# Fitting a minibinder to a fungal COQ10 START domain

A phenylalanine sits on a helix of the target, amid a run of leucines. Nearby are a loop rich in proline and small nonpolar residues, and a strand whose backbone is open to hydrogen bonding. This surface belongs to a coenzyme Q-binding protein COQ10 START domain-containing protein from Aspergillaceae, and facing it is a 90-residue minibinder.

Target sequence: MIETQVEIAAPPSKVREVLLDFSKYPEWHVSTFHLLKAKNSTKTLATLIPGDVICCGIDGMKFDAKITENSENLFQWQGPPVAGLVAGLHSFYILSTKDGSATILKQTEEFTGALAFLMGPSLLGRKLVGQYRRFNADLKRRVEELESKDGTAAGAYNT

Starting binder: GLELSLKLQIYVEKLENGLYKATLEIYLSSKDEDKDDYQEFRMTIERESKDKDAELKFFKKIEKRVRKVFDKAAKQLSDANGNVNFKKVN

Every structure and outcome here is a computed prediction, with no binding measured.

At the start, the binder's third strand pairs with the backbone of target Gly60 and Lys62. Its second strand reaches target Val82, Ala83 and Leu85, while its helix lies across target Ala114, Leu115, Phe117 and Leu118. Each mutant is made from, and compared with, the best design so far, called the working design.

## The helix beside target Phe117

The first mutant, p.Arg65Phe in the binder's helix, is predicted to weaken binding. The arginine rests against target Phe117, and so does the new ring. Elsewhere, binder Val69 loses target Ala114, while binder Leu28 gains target Ala83. Pairing aromatic rings can be favorable, but the flexible arginine may fit this spot better. Arg65 stays.

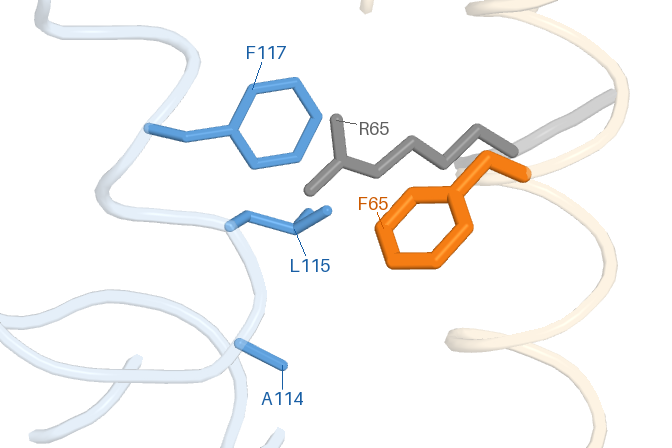
The p.Arg65Phe replacement, with the old side chain in gray, the new one in orange, and target Ala114, Leu115 and Phe117 in blue. In every panel, a dashed line is a polar contact in that particular model; some don't hold up in repeat predictions, and the text doesn't count them.

## The paired strand

On the binder's third strand, p.Arg42Lys leaves predicted affinity about the same. Both residues lie against target Gly60 and share a backbone hydrogen bond with it. One long, positive side chain apparently serves as well as the other, and the working design keeps arginine.

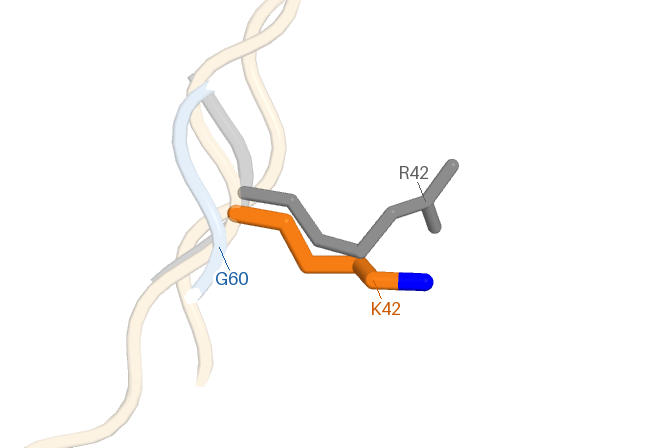
Binder p.Arg42Lys beside target Gly60.

Earlier in that strand, p.Tyr38Arg makes no clear difference to predicted binding. Tyrosine and arginine alike only graze target Lys62, Phe63 and Asp64. The new positive charge forms no salt bridge with that aspartate, and the replacement is not kept.

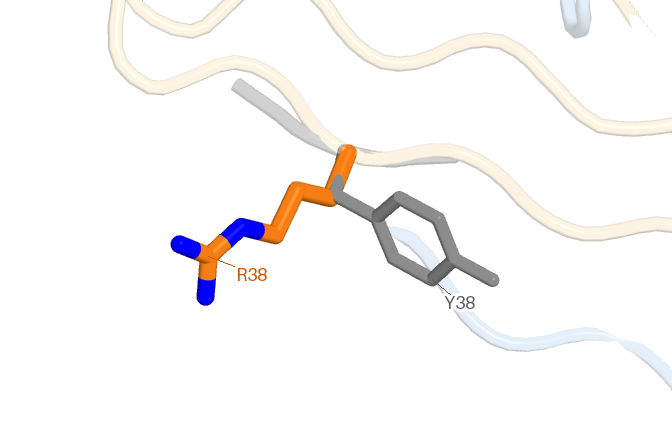
Binder p.Tyr38Arg, with no target residue near enough to draw.

## Along the binder's helix

With p.Lys64Ala, the predicted stability of the complex is essentially unchanged. Neither side chain holds a lasting contact with the target, which probably explains why the length and charge can go. The working design retains Lys64.

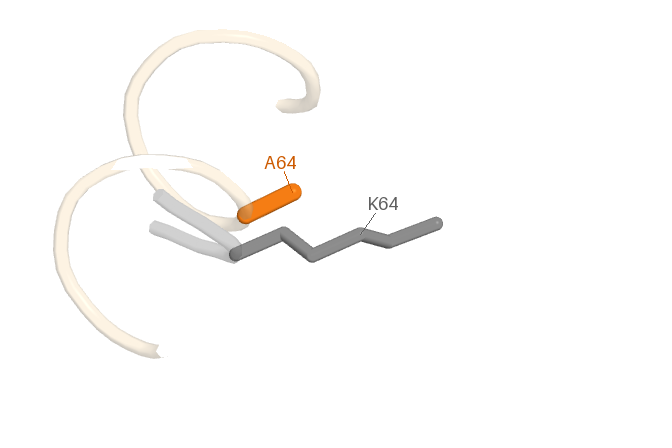
Binder p.Lys64Ala, with no target residue within drawing range.

Further along the helix, p.Val69Ile is predicted to strengthen binding. Valine touches target Ala114 and Leu115; isoleucine, a carbon larger, keeps both and reaches Phe117. Binder Leu28 also picks up target Ala83. A closer fit to this nonpolar patch may help, though the gain could also reflect a small adjustment across the interface. This mutant becomes the working design.

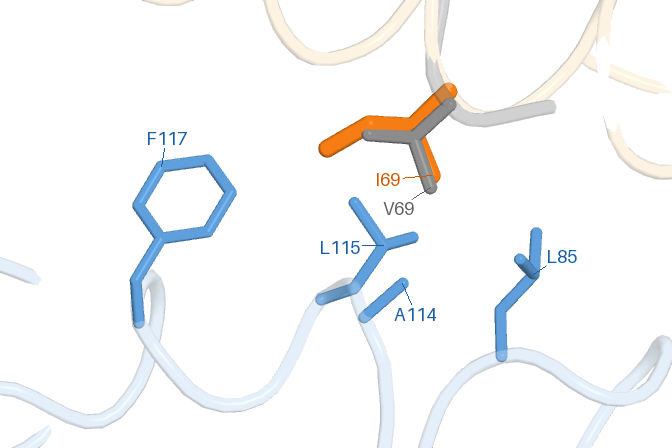
Binder p.Val69Ile among target Leu85, Ala114, Leu115 and Phe117.

## Opposite target Gly60 and Met61

Predicted affinity increases with p.Arg42Asp, on the third strand. Aspartate meets target Gly60 just as arginine does, backbone hydrogen bond included, so the differences lie with its neighbors. Binder Met43 gives up target Leu128 for Asp59 and Met61, and the backbone of binder Thr44 gains a hydrogen bond to target Lys127. A compact polar residue may let the strand settle better than a long positive one. Asp42 joins Ile69 in the working design.

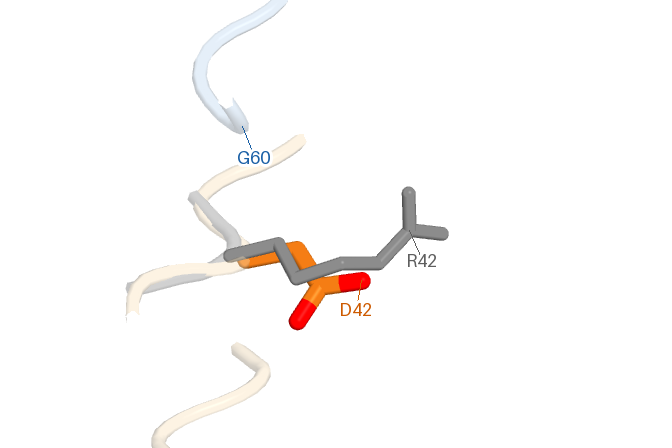
Binder p.Arg42Asp next to target Gly60.

At the same position, p.Asp42Ser is predicted to destabilize the complex. Serine's backbone pairs with target Lys62 instead of Gly60, and binder Glu40 loses its own bond to Lys62, suggesting that the strand slips out of register. Binder Phe41 and Met43 find new nonpolar partners, but binder Ser30 and Gln39 lose target Ala83 and Val82, respectively. Being small and polar seems insufficient here, and Asp42 stays.

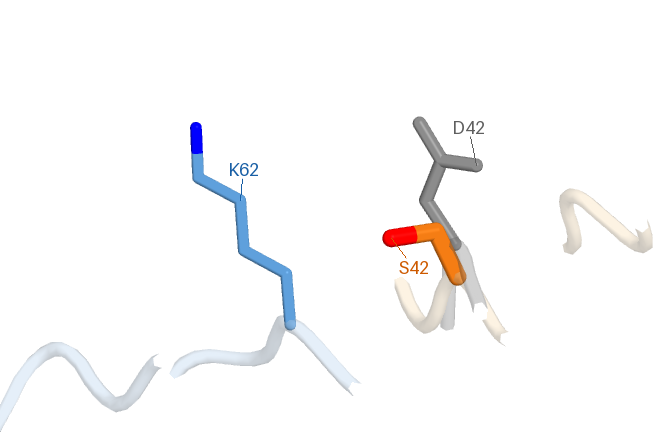
Binder p.Asp42Ser near target Lys62, with the old binder laid onto the new pose.

Next door, p.Phe41Met has little effect on predicted affinity. The phenylalanine nestles among target Met61, Val86, Met119 and Leu124, whereas methionine retains only Met61. Hydrogen bonds from binder Thr44 and Arg47 to the target disappear, and binder Ser30 gains one to the backbone of target Ala83. The contacts do not readily explain why these losses cost so little. Phe41 is retained.

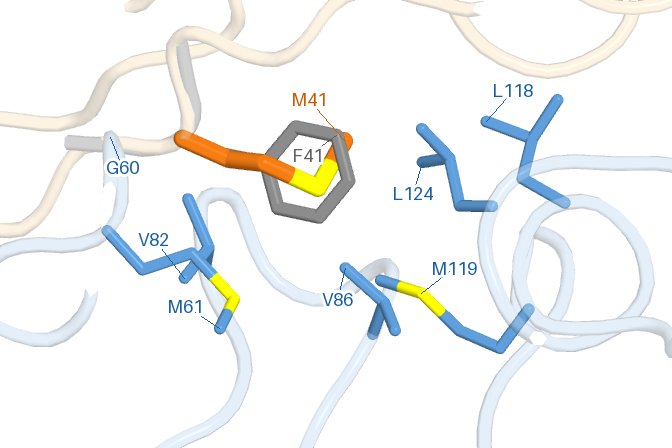
Binder p.Phe41Met with target residues including Met61, Val86, Met119 and Leu124.

The p.Asp42Asn mutant is predicted to bind about as well as the working design. Asparagine preserves both the contact and the backbone bond with target Gly60. Since it has nearly the shape of aspartate but is neutral, shape and polarity probably matter more here than negative charge. The working design continues with aspartate.

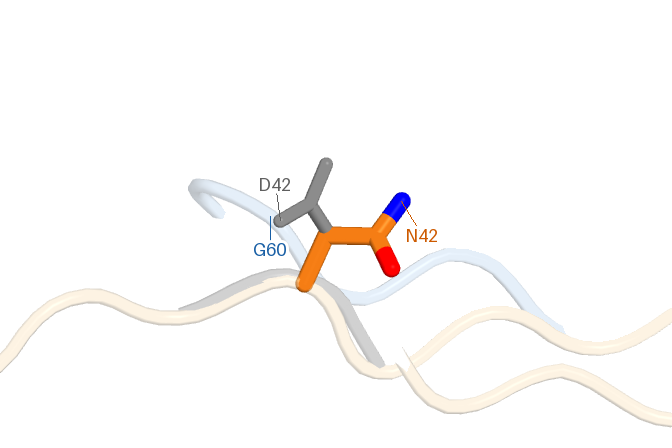
Binder p.Asp42Asn alongside target Gly60.

## Near target Leu85 and Gly60

In the helix, p.Phe70Tyr leaves predicted binding much as it is. Either ring only brushes target Leu85, and the added hydroxyl finds no partner on the target. The replacement is set aside.

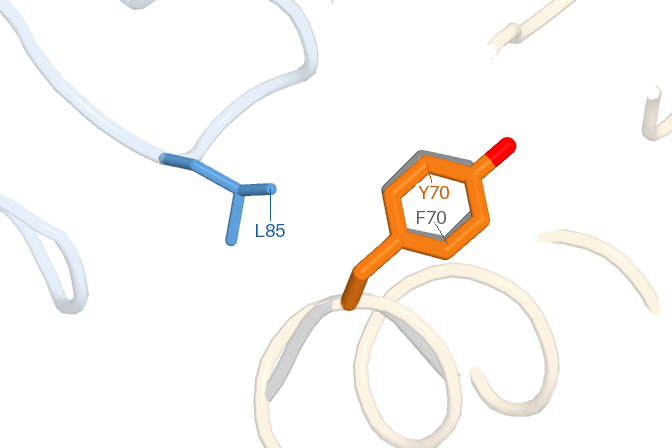
Binder p.Phe70Tyr near target Leu85.

Back on the third strand, predicted affinity decreases sharply with p.Asp42Tyr. Tyrosine still touches target Gly60 and bonds to its backbone, but binder Met43 leaves target Asp59, Gly60 and Met61 and returns to Leu128. This reverses the shift seen with aspartate, so the bulky ring may unsettle its neighbor, although that hardly explains the full size of the drop. Asp42 remains.

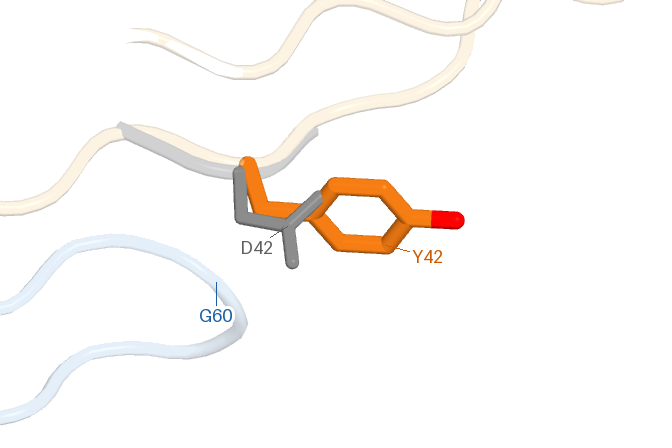
Binder p.Asp42Tyr opposite target Gly60.

## The patch around target Phe117 and Leu123

Tried again, now alongside Asp42 and Ile69, p.Arg65Phe is predicted to destabilize the complex. Old and new side chains both meet target Phe117, while binder Thr44 loses its backbone bond to target Lys127. The same outcome in two backgrounds, with different contacts lost, suggests a local preference for arginine over phenylalanine. Arg65 is kept.

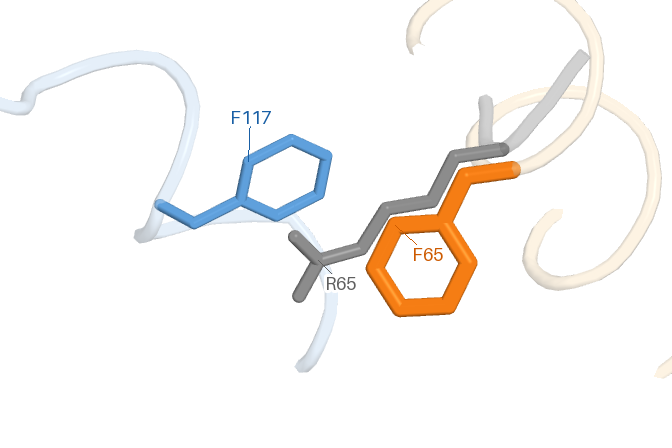
Binder p.Arg65Phe facing target Phe117.

One helical turn away, p.Ile62Arg is predicted to weaken binding greatly. Isoleucine lies against target Phe117 and Leu123, but arginine keeps no consistent contact, and the binder shifts on the target. Burying a charge among nonpolar groups is costly, which plausibly drives the movement. The working design holds on to Ile62.

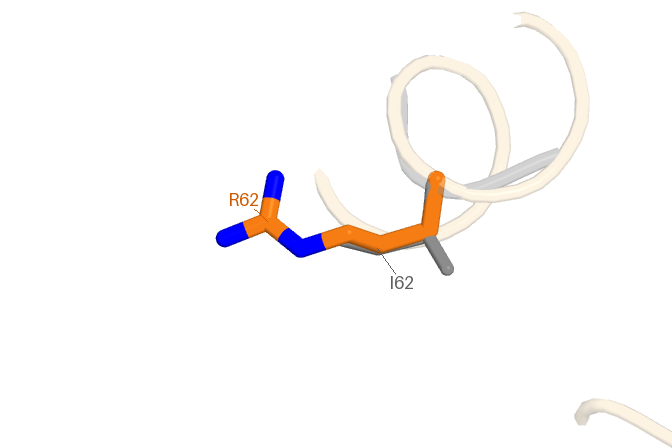
Binder p.Ile62Arg, with the old binder laid onto the new pose and no target residue close enough to draw.

## The sheet near target Ala83 and Lys62

On the second strand, p.Ser30Thr is predicted to be roughly neutral for binding. Serine sits against target Ala83, while threonine, despite its extra methyl group, only skims it. The bond from binder Thr44 to target Lys127 also goes, apparently at little cost. Ser30 stays.

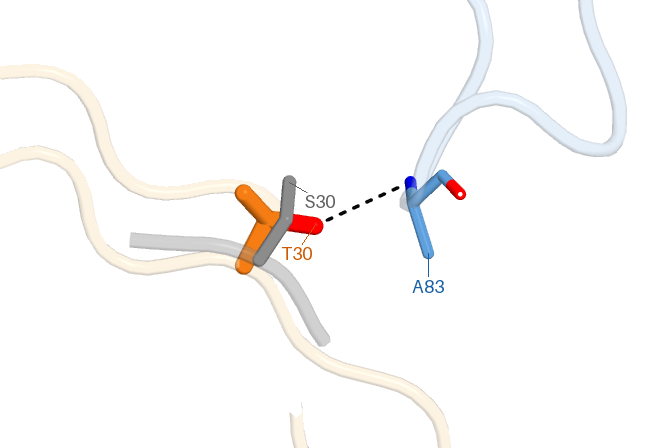
Binder p.Ser30Thr beside target Ala83.

Predicted affinity decreases with p.Glu40Gly, on the third strand. The backbone bond to target Lys62 survives, binder Met43 gains target Leu128, and binder Thr44 loses its bond to target Lys127. Neutral mutants lose that bond too, so it is a poor explanation. More plausibly, glycine's flexibility makes the pairing strand less firm. Glu40 is retained.

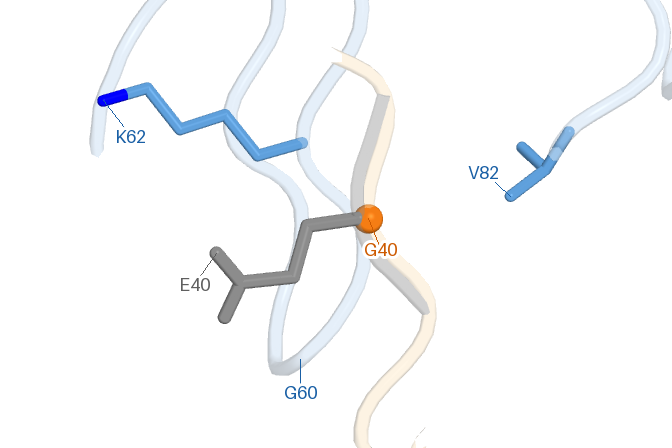
Binder p.Glu40Gly with target Gly60, Lys62 and Val82.

## The helix face from target Leu85 to Leu123

In the helix, p.Ala73Lys is predicted to stabilize the complex. Alanine touches target Leu85, and lysine extends that contact to Gly84. No salt bridge appears, so the benefit probably comes from lysine's hydrocarbon stem lying along the surface while its charged tip can stay in water. Lys73 enters the working design.

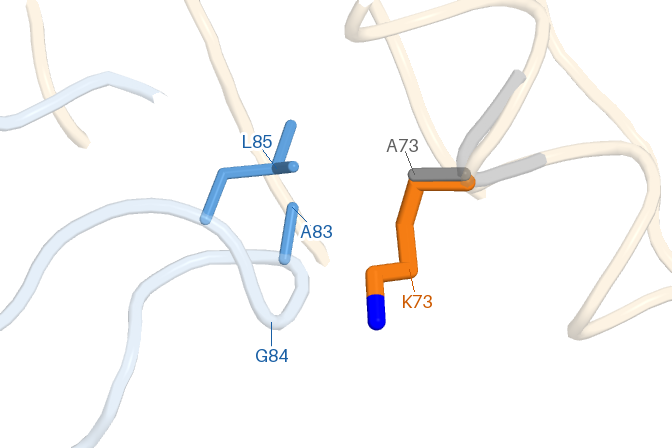
Binder p.Ala73Lys by target Ala83, Gly84 and Leu85.

Predicted affinity holds about steady with p.Ile62Val. In this background isoleucine contacts target Phe117, whereas valine contacts Leu123. Unlike arginine, either branched nonpolar residue seems able to sit on this patch. Ile62 remains in place.

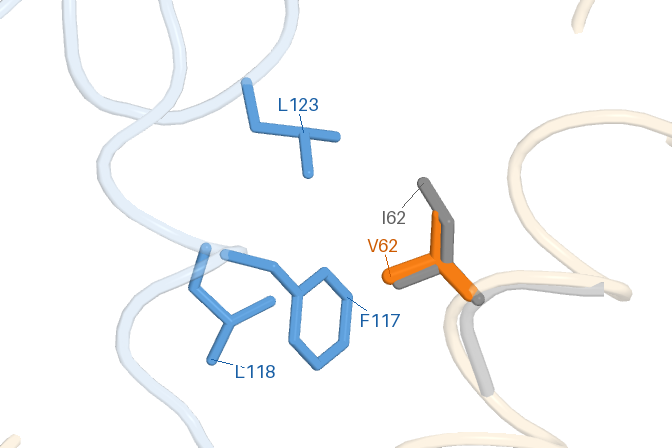
Binder p.Ile62Val among target Phe117, Leu118 and Leu123.

The p.Ile69Ser mutant shows no clear change in predicted binding. Serine keeps target Leu115 and loses Ala114, while binder Phe41 gains target Leu118. By this stage isoleucine no longer reaches target Phe117, so it may have less to lose. Its earlier advantage over valine therefore does not establish a need for nonpolar bulk here. The working design keeps Ile69.

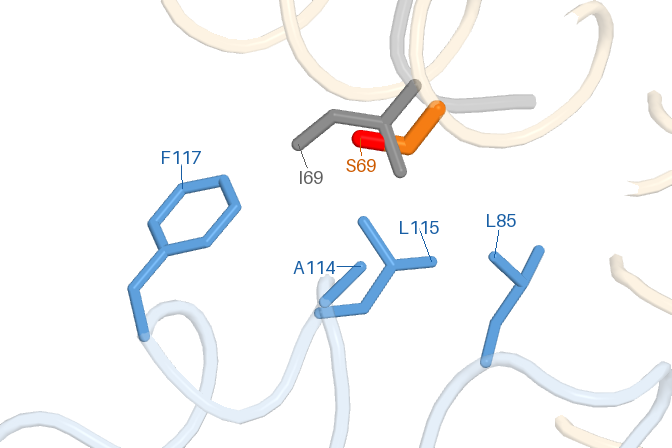
Binder p.Ile69Ser with target Leu85, Ala114, Leu115 and Phe117.

## The whole interface

The best design overall carries p.Arg42Asp + p.Val69Ile + p.Ala73Lys. Its predicted binding is far stronger than that of the starting binder, and its interface is modelled with confidence.

Final binder: GLELSLKLQIYVEKLENGLYKATLEIYLSSKDEDKDDYQEFDMTIERESKDKDAELKFFKKIEKRVRKIFDKKAKQLSDANGNVNFKKVN

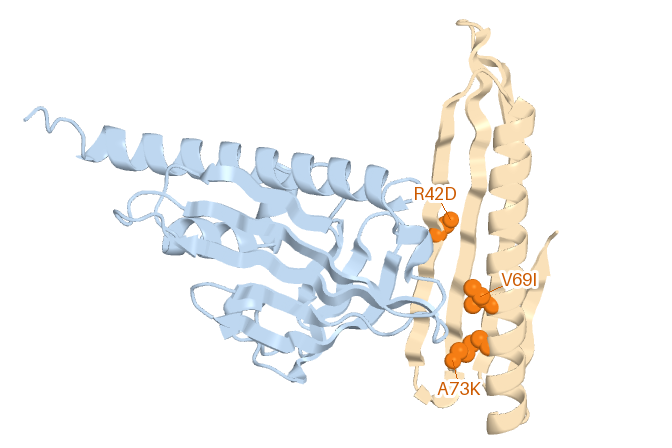
The final complex, with the target in pale blue, the binder in pale orange, and the side chains that differ from the start as orange spheres.

The predictions favor a binder that pairs a strand with the target's backbone and covers the nonpolar surface beside it. Binder positions 40 and 42 make the pairing, with target Lys62 and Gly60. Glutamate does better than glycine at 40. At 42, aspartate or asparagine is preferred over long positive residues, serine and especially tyrosine. Binder Phe41, Met43 and Ile45 supply nonpolar contact around target Met61 and Leu124, with methionine tolerated at 41. Binder Ile26, Leu28 and Val66 also cover nonpolar target residues, though no mutant tests them.

On the binder's helix, the predictions favor isoleucine or valine at 62, arginine over phenylalanine at 65, and lysine over alanine at 73, where it reaches target Gly84 and Leu85. Isoleucine improves on valine at 69, although serine does about as well in the final background. The replacements tried at binder positions 30, 38, 64 and 70 matter little. The largest predicted penalties, and so the choices most worth avoiding, are a bulky tyrosine at binder position 42 and a charged arginine at position 62, facing target Phe117 and Leu123.